# Fitting a minibinder to a PqqD family protein

The binding surface on this bacterial PqqD family protein has three parts: a greasy groove lined largely by helices, an exposed strand edge, and a sheet face where hydrophobic side chains lie among polar and acidic ones. The starting design, a 91-residue minibinder, laid its N-terminal segment in the groove, paired a strand with the edge, and rested two helices on the sheet.

Target sequence: MDLNKKVKFADMVFAQEVDGEMVLLDMNSENYFGLDAVGTDIWVAMQQKKNLQEVLESLLEQYDVEEEVIKQDLEAFVHKLVESGLVEVVA

Starting binder: STLKIRIKQYKITSKNLRKLFDALKYAYKNASKEEKEELLRTAKKLLVFLKKPLPESEEEDGEFNFSEEEKEEIERIIEEARELIEEMENQ

Computed backbone of the complex, before any changes:
């Protein structure tokens, strides 16, 4: 995955933190998703950071985990979001 | 080791919709003026979603068929959302 890219969030996805968990309602597909704490951090970072490289860098500061591991986990998480129709990877 | 990021998908229930709406109300009460405009747009999208005719999935299993009690709770959420939107627009 090219980390210089960013994500575009689907227009009809409502996201709201509920009791420490990010809850996502896709109003088009009528699917309801929950993200754990780490997934919530990534979701928030993707809204704030310029691209996935900056998201990776913020995760490296938060978590005591090797860069290669965080990169693989970030890429896997983004792929799951794309598969679920919640985001697209864009330039 | 990995960060073990999880995305869970759930069925839409009146209980989950209630939690989502209550979280929206809480966010509104604590929001800045700029955040309140975004929450108003979000509340309106949620209201449109809730007013859609309920899908009937009788042929899949019973968990997709809303009970009369769930339909009544969804109607209560709709009325509360209307009241909240009216409050948001009158400030």
């Amino acid at each position: 995955m090219d980390l210089n890219k960013k994500v575009k969030f689907a227009d009809m996805v409502f996201a709201q933190e509920v009791d420490g968990e990010m809850v996502l309602l896709d109003m088009n597909s009528e699917n309801y998703f929950g993200l754990d704490a780490v997934g919530t951090d990534i979701w928030v970072a993707m809204q704030q950071k310029k691209n996935l490289q900056e998201v990776l860098e913020s995760l490296l500061e938060q978590y005591d985990v090797e860069e290669e591991v965080i990169k693989q986990d970030l890429e896997a998480f983004v792929h799951k979001l794309v598969e679920s129709g919640l985001v697209e990877v864009v330039a | 080791s990995t960060l073990k990021i999880r995305i869970k998908q759930y069925k839409i229930t009146s209980k989950n919709l209630r939690k989502l709406f209550d979280a929206l109300k809480y966010a509104y009460k604590n929001a800045s003026k700029e955040e309140k405009e975004e929450l108003l747009r979000t509340a309106k999208k949620l209201l449109v979603f809730l007013k859609k005719p309920l899908p009937e999935s009788e042929e899949e299993d019973g968990e997709f068929n809303f009970s009369e009690e769930e339909k009544e709770e969804i109607e209560r959420i709709i009325e509360e959302a209307r009241e909240l939107i009216e409050e948001m627009e009158n400030q």

Every structure and outcome here was computed, not measured. Each variant was built from and compared with the best design so far, called the parent.

## 1. L46A

The L46A variant was predicted to bind more weakly than the parent. Leu46, in the binder's second helix, had only grazed target Leu25 and Met27. The variant could not be placed reliably on the target, so the cause is uncertain, though leucine's bulk may have supported nearby packing.

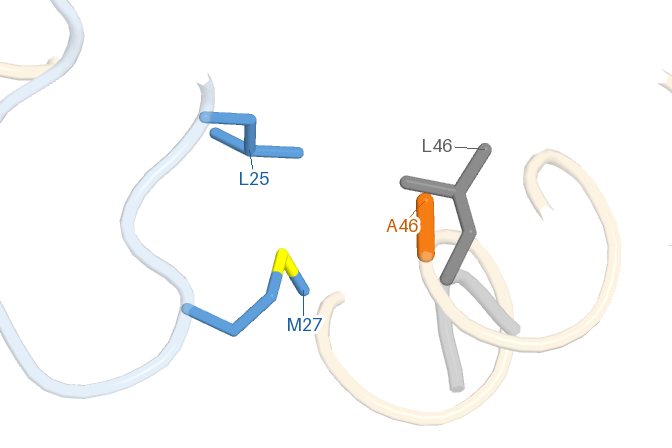
L46A beside target Leu25 and Met27, with the old side chain gray, the new one orange and target residues blue. Only one of the repeated predictions is pictured each time, with dashes for its possible hydrogen bonds; the text counts only contacts that most of the models share.

## 2. S1M/F49Q

With S1M/F49Q, the prediction was a looser complex. Binder Ser1 had brushed target Val69, while Phe49, in the second helix, had rested against target Leu25, Met27 and Glu30. No dependable pose emerged. Trading the ring for a polar amide is the likelier cause, but the mutations were not separated.

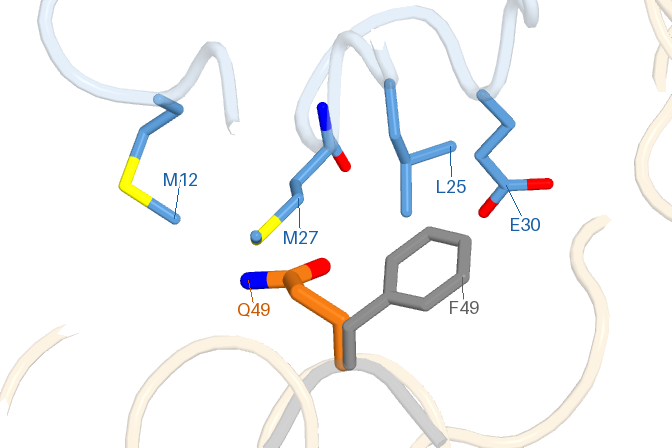
F49Q laid onto the parent's pose, near target Met12, Leu25, Met27 and Glu30.

## 3. I12V/L17W

Following I12V/L17W, the binder was expected to hold the target more weakly. Ile12, in the loop after the binder's strand, had leaned on target Glu30, and Leu17, in the first helix, had just reached target Leu25. The new contacts were unresolved. Tryptophan may have been too bulky, although valine also removed a little packing surface.

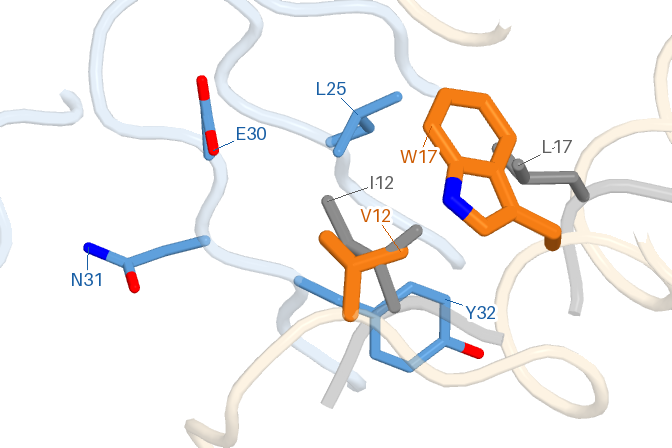
I12V and L17W with target Leu25, Glu30, Asn31 and Tyr32.

## 4. F49M

F49M undermined the modelled interaction. Methionine kept the position hydrophobic, yet gave no trustworthy pose. This suggests that the patch of target Leu25, Met27 and Glu30 suits a flat, rigid ring better than a flexible chain.

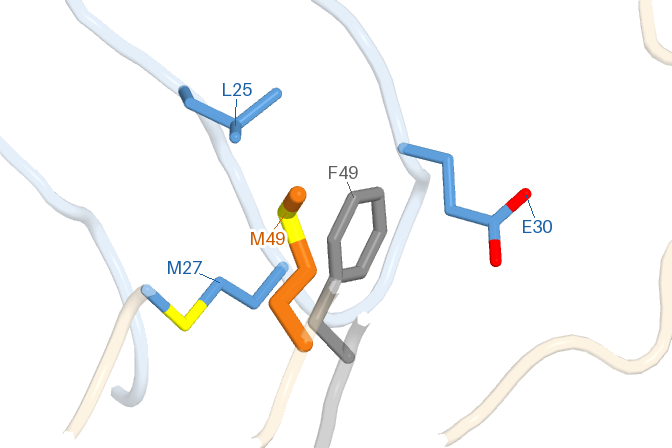
F49M beside target Leu25, Met27 and Glu30.

## 5. I7T/K8Y/Q9W

For predicted binding, I7T/K8Y/Q9W was detrimental. In the parent's strand, Ile7 had nestled among target Phe33, Leu35, Phe77, Lys80 and Leu81. Binder Lys8 had paired its backbone with target Gly34, and Gln9 had hydrogen-bonded to target Asn31 and touched Phe33. The variant's placement was uncertain. Small, polar threonine plausibly suited the groove poorly, but any of the three could be responsible.

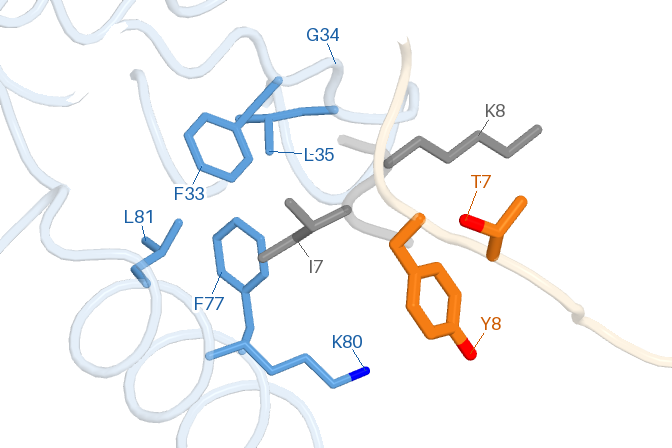
I7T and K8Y laid onto the parent's pose, with target Phe33, Gly34, Leu35, Phe77, Lys80 and Leu81.

## 6. L20F

The L20F variant was predicted to bind tighter and became the parent. Leu20, in the binder's first helix, had covered target Phe14, Val23 and Leu25. Phenylalanine kept those partners and added Ala15 and Gln16, so the broader ring probably filled the sheet face better. Nearby, target Phe14 lost its contact with binder Leu24 and gained one with Lys45.

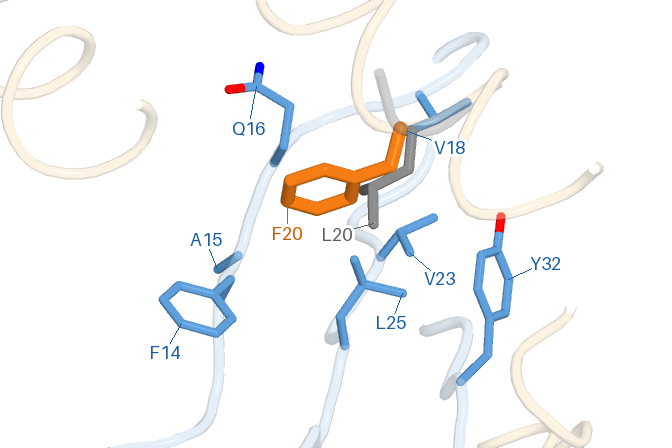
L20F among target Phe14, Ala15, Gln16, Val23 and Leu25.

## 7. I12T

I12T left the binder likely looser in the prediction. The parent's Ile12 had touched target Leu25, Met27, Glu30 and Asn31, with a backbone hydrogen bond to Glu30. Threonine yielded no reliable complex. It is branched like isoleucine, but its hydroxyl may be costly to bury here.

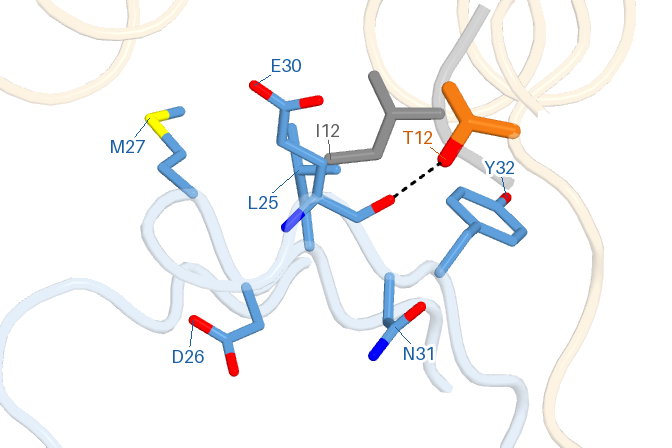
I12T near target Leu25, Met27, Glu30 and Asn31.

## 8. S1T/F20D/K45L

After S1T/F20D/K45L, computed binding was far weaker. Binder Ser1 had hydrogen-bonded to target Asp73, Phe20 had covered the sheet face, and Lys45, in the second helix, had lain against target Phe14. No clear pose remained. A charged aspartate on that hydrophobic face is the main suspect, though it was not tested alone.

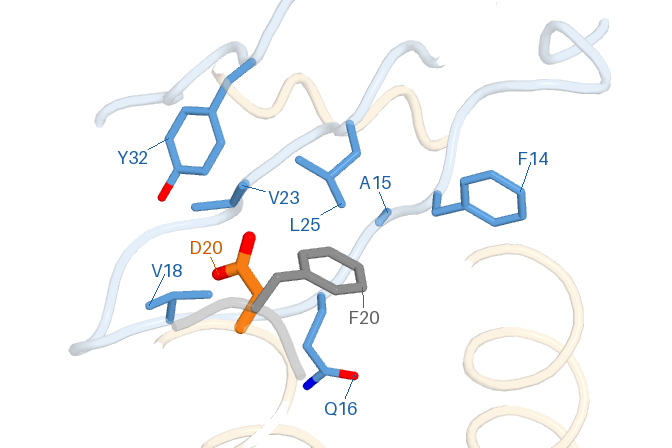
F20D laid onto the parent's pose, with target Phe14, Ala15, Gln16, Val23 and Leu25.

## 9. I12Y

I12Y severely undermined the predicted interaction. Isoleucine had fitted beside the target's turn from Met27 to Asn31, whereas the tyrosine variant could not be confidently positioned. The large ring may have crowded the turn and strained the backbone bond to target Glu30.

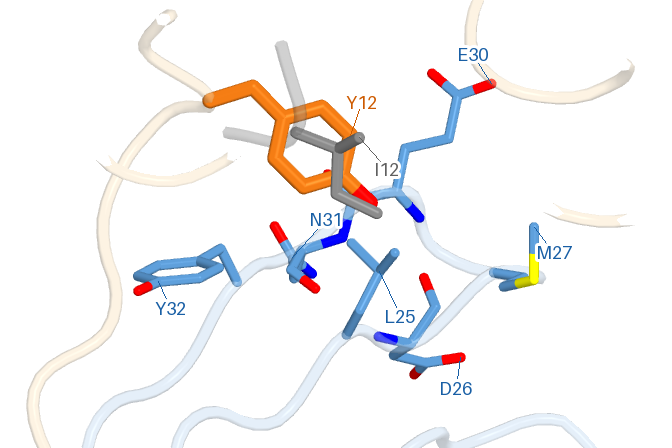
I12Y near target Leu25, Met27, Glu30 and Asn31.

## 10. Y10E

For modelled binding, Y10E was beneficial, and it was carried forward. Like tyrosine, glutamate at this strand position lay against target Tyr32 and paired with its backbone. Elsewhere, hydrogen bonds from binder Ser1 to target Asp73 and binder Gln9 to target Asn31 disappeared. The contacts do not explain the gain.

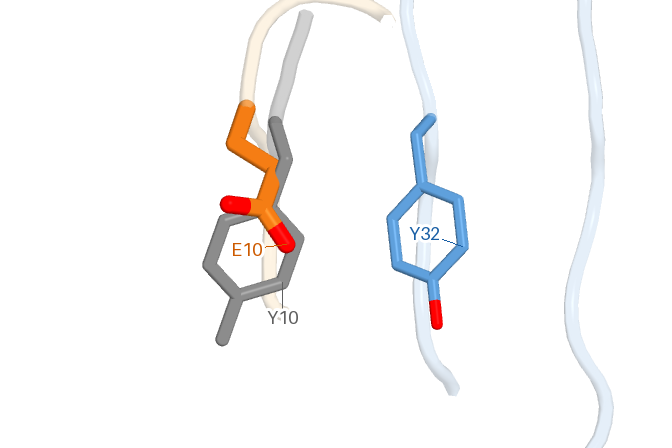
Y10E beside target Tyr32.

## 11. F20M

The F20M variant was predicted to bind more weakly than the parent. Methionine retained most of the ring's partners, exchanging target Ala15 for target Leu24, while binder Ile7 lost touch with target Phe33. A flexible chain probably covered the sheet less snugly, consistent with leucine also trailing phenylalanine.

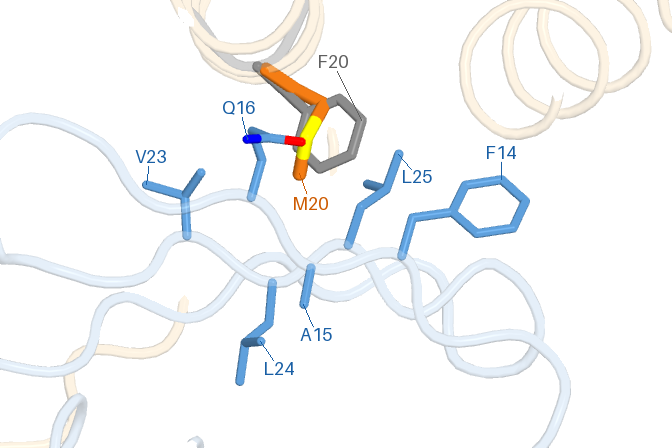
F20M with target Phe14, Ala15, Gln16, Val23, Leu24 and Leu25.

## 12. K4R/N16M/K19E

With K4R/N16M/K19E, a looser complex was expected. In the binder's N-terminal loop, Arg4 skimmed target Asp36, as lysine had, and also Asp73. In its first helix, Met16 kept asparagine's contact with target Tyr32, while Glu19 stayed near target Val18 but lost a light touch on Tyr32. Binder Leu17 and Thr42 came away from target Leu25 and Phe14, respectively, which perhaps outweighed a new salt bridge between binder Lys8 and target Glu21.

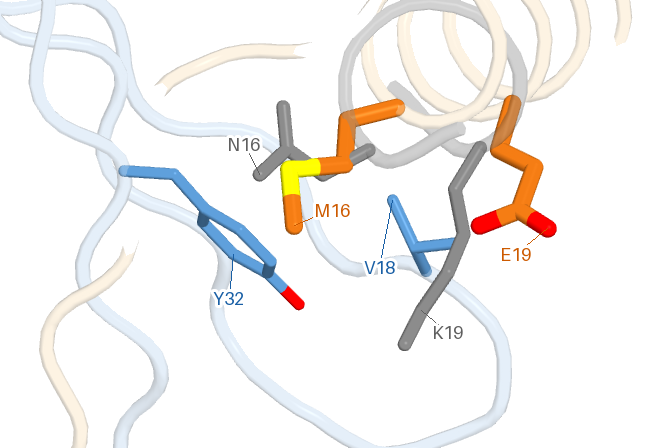
N16M and K19E with target Val18 and Tyr32.

## 13. T2S/A27N

Following T2S/A27N, the binder was predicted to bind far more strongly, and both mutations were kept. Binder position 2 grazed target Val69 and Asp73 before and after. In the first helix, Ala27 had scarcely reached target Gln16, but Asn27 hydrogen-bonded to it and to the backbone of target Glu17. Those bonds are the likeliest explanation, although A27N was never isolated.

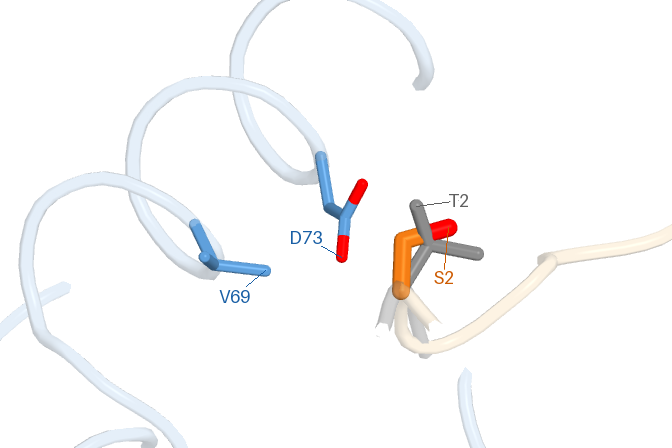
T2S beside target Val69 and Asp73.

## 14. I12V/Y26K/P53I

I12V/Y26K/P53I reinforced the computed interaction and became the parent. Binder Val12 kept the backbone bond to target Glu30 and the contacts with Glu30 and Asn31, but no longer reached Leu25. Neither Tyr26 in the binder's first helix nor Pro53 in its second had engaged the target steadily. Now Lys26 formed a salt bridge with target Asp19, and Ile53 brushed target Glu30. The charge pair is a plausible contributor, but the credit belongs to the set.

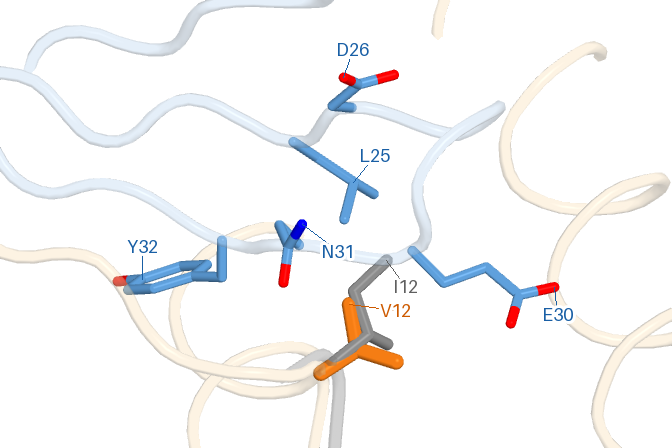
I12V near target Leu25, Glu30, Asn31 and Tyr32.

## 15. I7M/V12D

For predicted binding, I7M/V12D was strongly detrimental. Binder Met7 kept target Leu35 but traded Phe77 and Lys80 for Phe33 and Leu81. Binder Asp12 lost all steady contact, including the backbone bond to target Glu30. Repulsion between those two acids may have displaced the loop, though the rearranged groove could also have mattered.

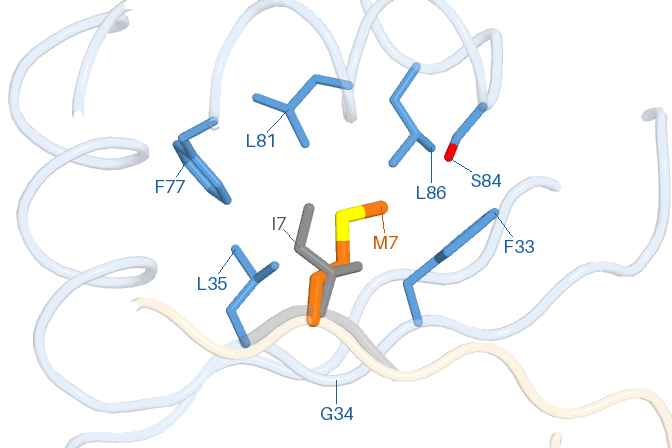
I7M among target Phe33, Leu35, Phe77 and Leu81.

## 16. F49Y

The F49Y variant and the parent were predicted to bind about equally, so the parent stayed. Tyrosine still covered target Leu25 and Met27, gave up packing against Glu30, and hydrogen-bonded to the backbone of Ser29. Together with F49M, this suggests that the aromatic ring was what mattered.

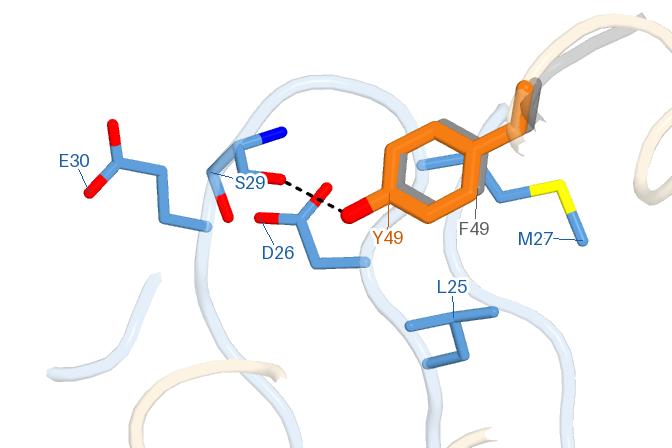
F49Y with target Leu25, Met27, Ser29 and Glu30.

## What this target wants

The best design was variant 14, carrying T2S/Y10E/I12V/L20F/Y26K/A27N/P53I. Its interface was confidently modelled, and its predicted binding was far better than the start's.

Final binder: SSLKIRIKQEKVTSKNLRKFFDALKKNYKNASKEEKEELLRTAKKLLVFLKKILPESEEEDGEFNFSEEEKEEIERIIEEARELIEEMENQ

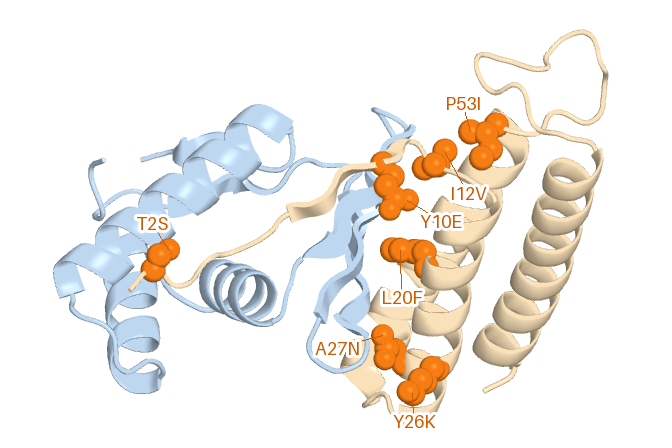
The final complex, with the target pale blue, the binder pale orange and side chains that differ from the start as orange spheres.

In the groove, the predictions favor aliphatic side chains. Binder Leu3 and Ile5, never varied, lay against target Val38, while binder Ile7 met target Leu35 and Phe77. Both variants replacing Ile7 fared worse, though each had other mutations. Along the strand edge, binder residues 6, 8, 10 and 12 paired their backbones with target Asp36, Gly34, Tyr32 and Glu30. Glutamate was preferred to tyrosine at position 10, and position 12 appeared to need a compact hydrophobe such as isoleucine or valine.

On the sheet, the predictions favor phenylalanine at binder position 20, phenylalanine or tyrosine at 49, and leucine over alanine at 46. At the rim, improved designs supplied polar partners: binder Asn27 for target Gln16 and Glu17, and binder Lys26 for target Asp19. The predictions argue against replacing either ring with a flexible or charged side chain, and against anything polar, acidic or bulky at position 12.